Target, a heavy metal-associated domain protein from Subdoligranulum: MPDDTGGRQHRRFPTTNKNQEDRILMKKMMKVEGMHCAGCSGRLKRLLEALPAVESAAADHAAGTAEVTLKSDLSADALKATVEKAGFTLVSVESAG

Starting antibody Fv: VH: EVQLVQSGAEVKKPGSSVKVSCKASGGTISNYIVSWVRQAPGQGLEWMGGYNLASGTINYAQKFQGRVTITADESTSTAYMELSSLRSEDTAVYYCARSPDIPEEDAGDDPNWFAYWGQGTLVTVSS VL: DIQMTQSPSSLSASVGDRVTITCRASQSINSFFNWYQQKPGKAPKLLIYDALLLESGVPSRFSGSGSGTDFTLTISSLQPEDFATYYCQQEKSFPLTFGQGTKLEIK

The site lay on two target helices and their adjoining loops. One helix carried Gly39, Cys40, Gly42, Arg43, Lys45, Arg46 and Leu47, and the other Lys85 and Ala86. Binder residues are marked HC (heavy chain) or LC (light chain) and numbered sequentially along each chain; unmarked residues are the target's. All structures and outcomes here were computed, and none was tested experimentally.

In the starting design, HC Asp109 in CDR-H3 and LC Asp50 in CDR-L2 formed salt bridges with Arg46, while HC Trp113 lay against it. In CDR-L1, LC Phe32 covered Gly39, Cys40 and Arg43, and LC Ser31 hydrogen-bonded to the Lys85 backbone. LC Leu52 and LC Leu53 met Leu47. Each mutant was made from and compared with the reference, the best design up to that point.

Mutant 1, LC p.Glu91Asp, ranked about level with the reference and was not kept. This CDR-L3 glutamate had made no steady target contact, whereas the shorter aspartate formed a salt bridge with Arg43. HC Asp109 meanwhile lost contact with Gly42, and the new ion pair brought no net gain.

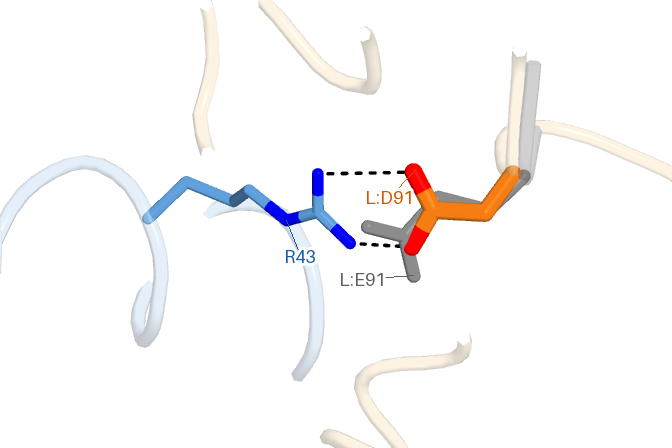
LC p.Glu91Asp beside Arg43, with the old side chain gray, the new one orange and target residues blue. The close-ups each come from a single predicted structure, whose polar contacts are dashed; some don't hold up in repeat predictions, and the text doesn't count them.

Mutant 2, LC p.Tyr49Trp + LC p.Leu53Val, scored far below the reference. The framework tyrosine had grazed Arg46, and the CDR-L2 leucine had rested on Arg46 and Leu47. The mutant could not be placed reliably on the target. A larger ring may have crowded the site, or valine may have fallen short of the helix.

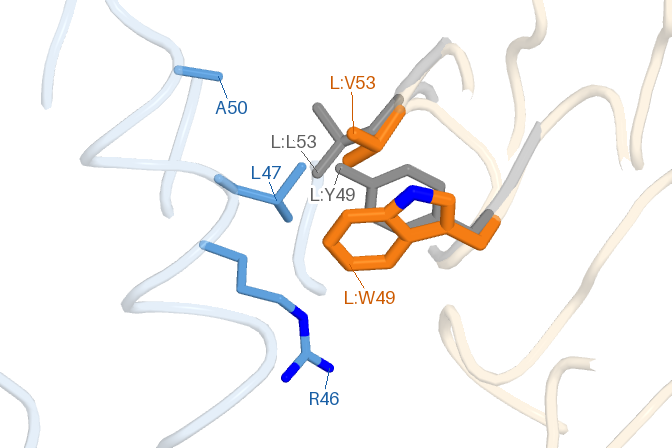
LC p.Tyr49Trp + LC p.Leu53Val laid onto the reference pose, near Arg46, Leu47 and Ala50.

The calculation strongly disfavored mutant 3, LC p.Phe32Leu + LC p.Asp50Ala. It removed both the ring over Gly39, Cys40 and Arg43 and a carboxylate paired with Arg46, and no dependable complex emerged. Losing an acid beside two arginines was a plausible cost, though the changes were not separated.

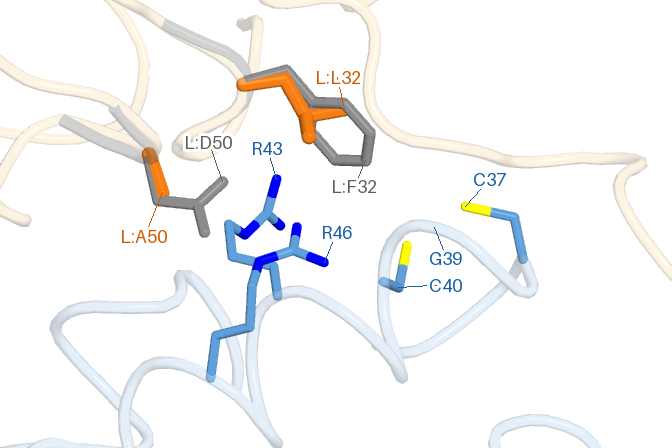
LC p.Phe32Leu + LC p.Asp50Ala on the reference pose, with Gly39, Cys40, Arg43 and Arg46.

Mutant 4, LC p.Phe32Gly, ranked far worse. Glycine left no side chain to cover Gly39, Cys40 and Arg43, and the binder's position became uncertain. Lost packing or a more flexible CDR-L1 may have been responsible in this background.

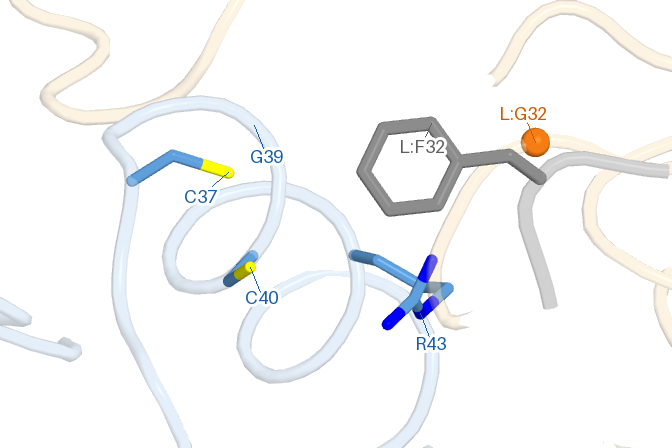
LC p.Phe32Gly on the reference pose, facing Cys37, Gly39, Cys40 and Arg43.

Mutant 5, HC p.Trp113Phe + LC p.Phe32Gly, ranked far better and became the reference. HC Phe113 lay against Arg46 as the tryptophan had, while LC Gly32 only brushed Arg43. HC Asp106 gained packing and a salt bridge with Lys45, LC Asp50 reached Leu47, and HC Asp109 left Gly39 and Gly42. Since the glycine alone had been disfavored, the smaller HC ring made the difference, perhaps by letting CDR-H3 settle toward Lys45. Whether it would have helped without the glycine was not tested.

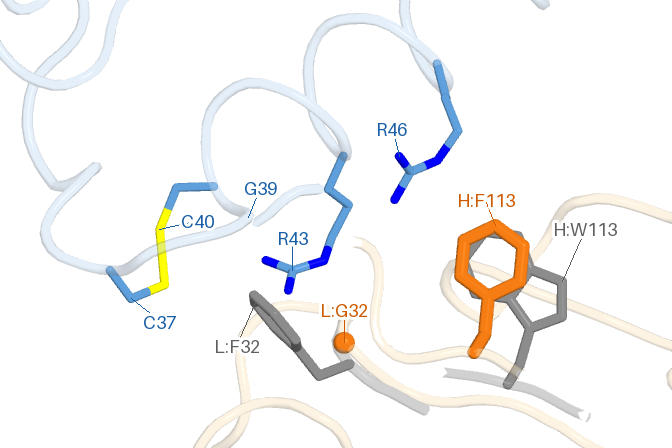
HC p.Trp113Phe + LC p.Phe32Gly, with Gly39, Cys40, Arg43 and Arg46.

Mutant 6, HC p.Thr28Ser + HC p.Ile58Thr + HC p.Phe113Trp, was predicted to weaken binding greatly. No reliable placement was found. The first two positions, in CDR-H1 and CDR-H2, had made no steady target contact. Restoring tryptophan at the Arg46 contact was the likelier cause, because it recreated the pairing with LC Gly32 seen in mutant 4.

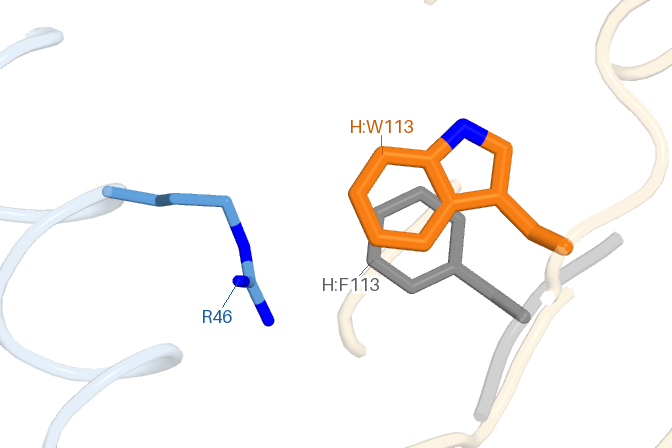
HC p.Phe113Trp next to Arg46.

Mutant 7, HC p.Asp109Ile, scored below the reference. Isoleucine rested on Gly42 but gave up the salt bridge to Arg46, and the LC Ser31 hydrogen bond moved from the backbone of Lys85 to that of Ala86. The nonpolar contact apparently did not repay the lost charge pair here.

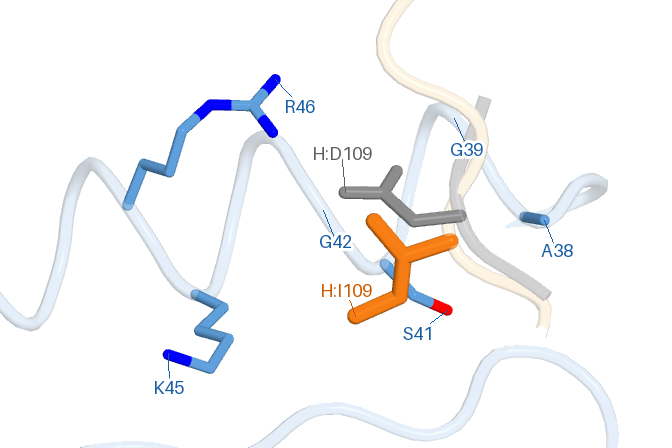
HC p.Asp109Ile among Ala38, Gly39, Gly42 and Arg46.

Mutant 8, LC p.Glu91Asp, was favored by the calculation and carried forward. A glancing contact with Arg43 became a salt bridge. LC Asn30 and LC Ser67 also gained hydrogen bonds to the backbones of Gly87 and Lys85, respectively. The same change had been neutral in mutant 1, so its value seemed to depend on the smaller residues now at LC 32 and HC 113.

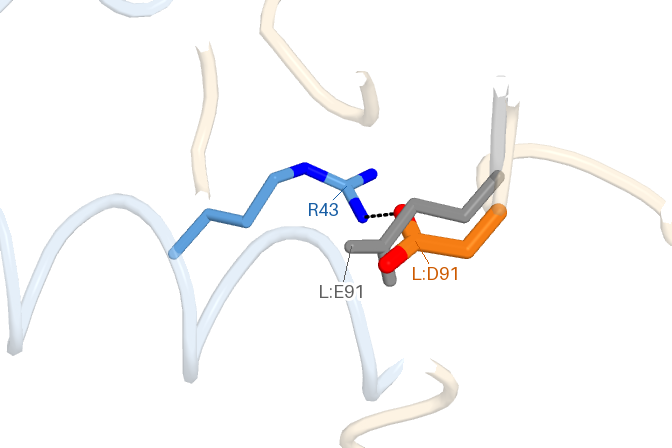
LC p.Glu91Asp facing Arg43.

Mutant 9, HC p.Glu105Asp + HC p.Phe113Trp + LC p.Asn30Ile, fell far below the reference, with no trustworthy pose. HC Glu105 had lacked a steady contact, but LC Asn30 had bonded to the Gly87 backbone and leaned on Phe88. Losing that amide or returning tryptophan to the Arg46 contact could each have accounted for the drop.

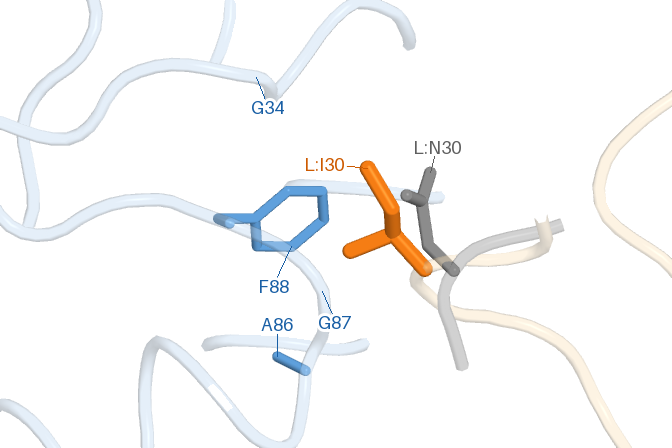
LC p.Asn30Ile on the reference pose, near Ala86, Gly87 and Phe88.

Mutant 10, HC p.Asp110Ser + LC p.Gly32Trp, was strongly disfavored. HC 110 remained a marginal contact near Gly39. Where glycine had only brushed Arg43, tryptophan covered Cys37, Cys40, Arg43 and Phe88 and hydrogen-bonded to the Ala86 backbone. The binder shifted, however: HC Asp109 traded its Arg46 salt bridge for contacts with Gly39 and Gly42, and LC Asn30 lost Gly87 and Phe88. The bulky ring probably gained its contacts at the expense of a better overall fit.

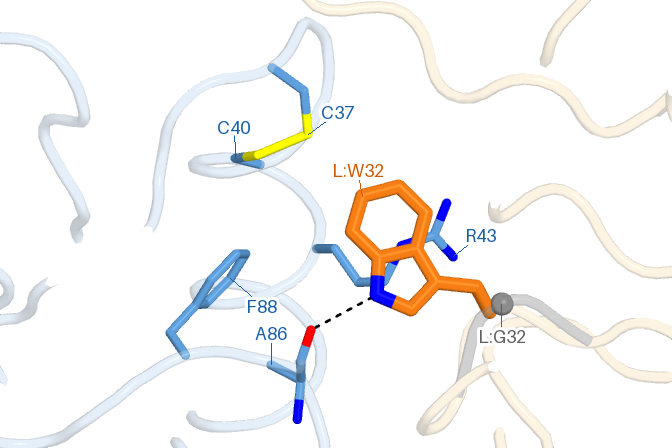
LC p.Gly32Trp with Cys37, Cys40, Arg43, Ala86 and Phe88, the old binder laid onto the new pose.

For mutant 11, HC p.Asp109Glu + LC p.Tyr49Gln + LC p.Asp50Gln, the prediction was much weaker binding. All three original residues had touched Arg46, the aspartates through salt bridges and the tyrosine lightly. Lengthening one acid and neutralizing the other may have undone that arrangement, but the modelled complex was too uncertain to show it.

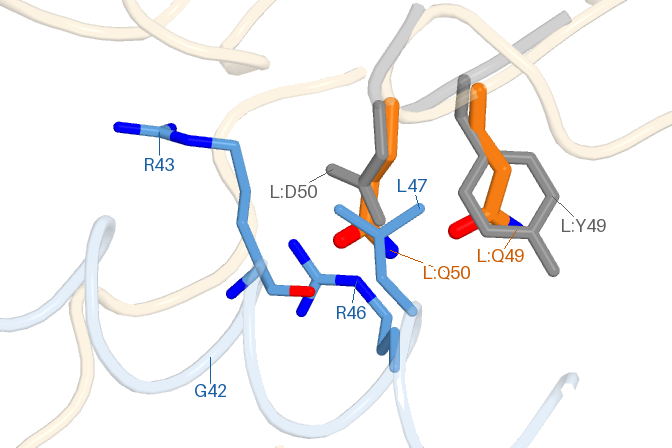
LC p.Tyr49Gln + LC p.Asp50Gln on the reference pose, beside Arg43, Arg46 and Leu47.

Mutant 12, HC p.Pro111Leu + LC p.Tyr49Asn + LC p.Asp91Glu, ranked far worse and had no settled position on the target. It replaced two light contacts with Arg46 and the aspartate paired with Arg43. Reversing the gain of mutant 8 likely contributed, and removing proline may have loosened CDR-H3.

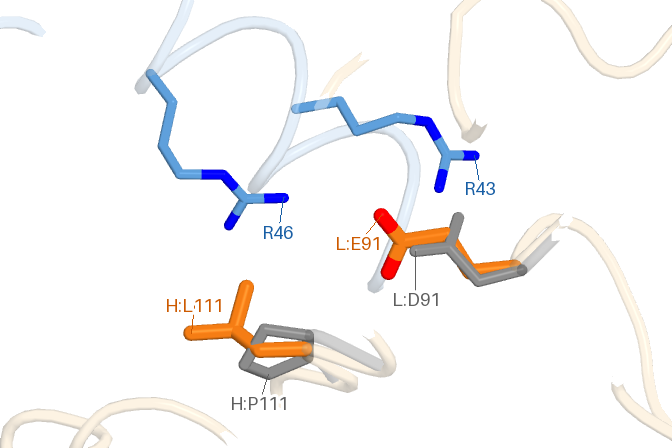
HC p.Pro111Leu + LC p.Asp91Glu on the reference pose, with Arg43 and Arg46.

The calculation heavily disfavored mutant 13, HC p.Asp106Tyr + HC p.Phe113Glu + LC p.Asp91Trp. Aromatics replaced the acids paired with Lys45 and Arg43, and an acid replaced the ring against Arg46. No credible complex resulted. The lost salt bridges were a likely cost, although no single change could be blamed.

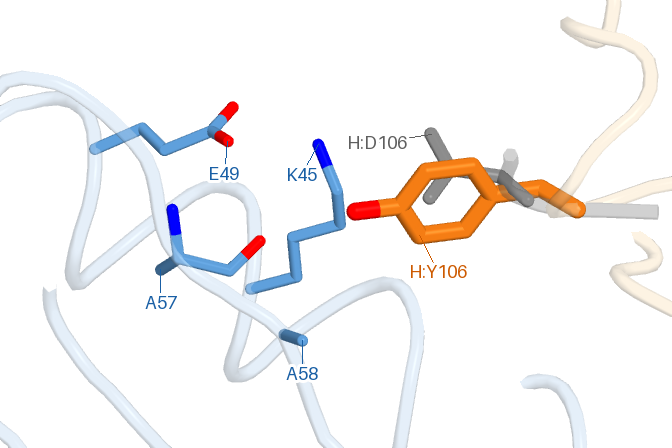
HC p.Asp106Tyr on the reference pose, near Lys45 and Glu49.

Mutant 14, HC p.Asp109Pro + HC p.Phe113Pro, scored far below the reference and could not be positioned with confidence. It removed both a salt bridge and ring packing at Arg46. Proline also restricts the backbone, so the pair may have distorted CDR-H3.

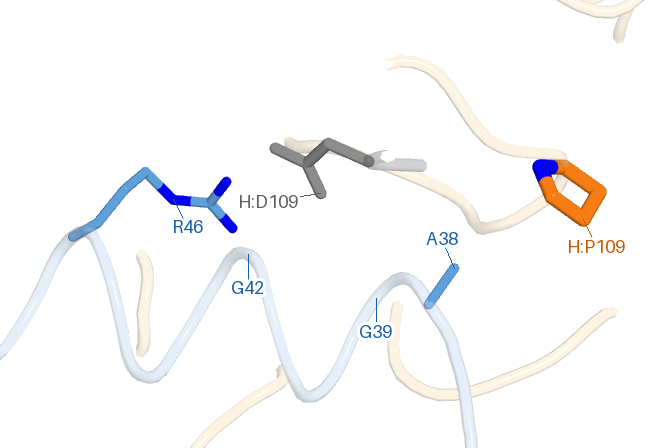
HC p.Asp109Pro on the reference pose, with Ala38, Gly39, Gly42 and Arg46.

Mutant 15, LC p.Asn30Ile, was predicted to weaken binding sharply, and its placement was unreliable. Asparagine had met Phe88 and hydrogen-bonded to the Gly87 backbone. A branched, nonpolar side chain may have suited this backbone edge, or CDR-L1 itself, poorly. This change alone could have explained mutant 9.

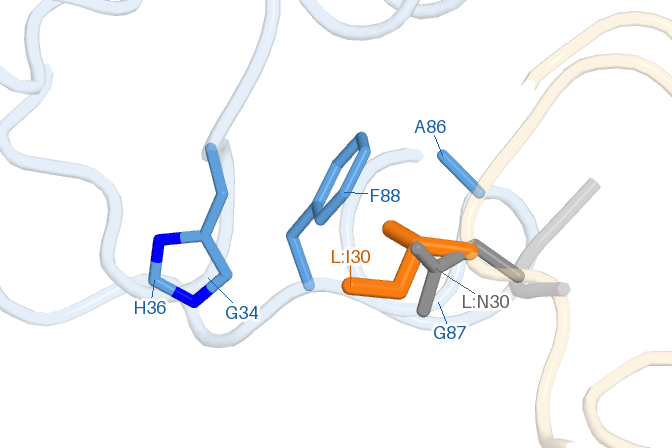
LC p.Asn30Ile on the reference pose, among His36, Ala86, Gly87 and Phe88.

Mutant 16, HC p.Asp109Thr + LC p.Ser31Ile + LC p.Phe94Lys, scored above the reference and replaced it. HC Thr109 exchanged the Arg46 salt bridge for packing on Ala38 and Gly42. LC Ile31 gave up serine's hydrogen bonds to the Lys85 and Ala86 backbones and nestled against Arg43, Leu47 and Ala86. LC 94 had no steady contact before or after. The LC Asp91 backbone gained a hydrogen bond to Arg43, while LC Asp50 lost Leu47. LC Asn30 lost Gly87 and Phe88, so those contacts alone did not explain mutant 15. Nonpolar packing by LC Ile31 was a plausible source of the gain, but none of the three changes was isolated.

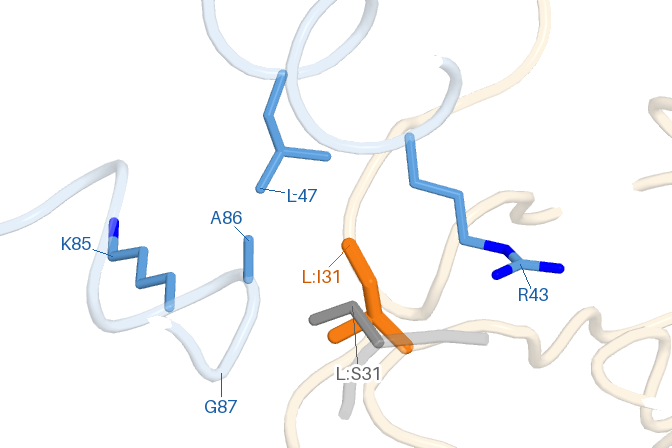
LC p.Ser31Ile with Arg43, Leu47, Lys85 and Ala86.

Mutant 16 was the best design overall and ranked far better than the start. It carried HC p.Asp109Thr + HC p.Trp113Phe + LC p.Ser31Ile + LC p.Phe32Gly + LC p.Glu91Asp + LC p.Phe94Lys, and its interface was predicted with confidence.

Final sequence: VH: EVQLVQSGAEVKKPGSSVKVSCKASGGTISNYIVSWVRQAPGQGLEWMGGYNLASGTINYAQKFQGRVTITADESTSTAYMELSSLRSEDTAVYYCARSPDIPEEDAGTDPNFFAYWGQGTLVTVSS VL: DIQMTQSPSSLSASVGDRVTITCRASQSINIGFNWYQQKPGKAPKLLIYDALLLESGVPSRFSGSGSGTDFTLTISSLQPEDFATYYCQQDKSKPLTFGQGTKLEIK

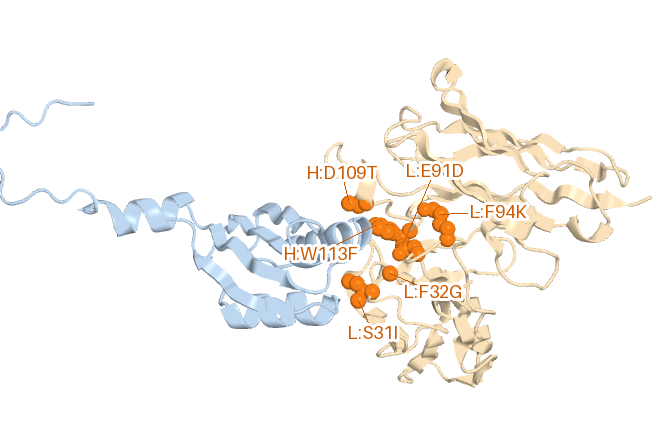
The whole final complex, with the target pale blue, the binder pale orange and side chains that differ from the start as orange spheres.

Against this target, the predictions favored short acids facing the basic helix: LC Asp91 for Arg43, HC Asp106 for Lys45 and LC Asp50 for Arg46. Nonpolar packing surrounded these pairs, with HC Phe113 on Arg46 and LC Ile31, LC Leu52 and LC Leu53 around Leu47. Phenylalanine at HC 113 was favored together with glycine at LC 32. HC 109 accepted aspartate or, alongside other changes, threonine against Ala38 and Gly42.

The predictions argued against tryptophan at HC 113 when LC 32 was glycine, and against isoleucine as a lone change at LC 30 or HC 109. On the less direct evidence of combined changes, they also disfavored tryptophan at LC 32, new prolines in CDR-H3, replacing LC Tyr49 and removing the aspartates at LC 50, LC 91 and HC 106.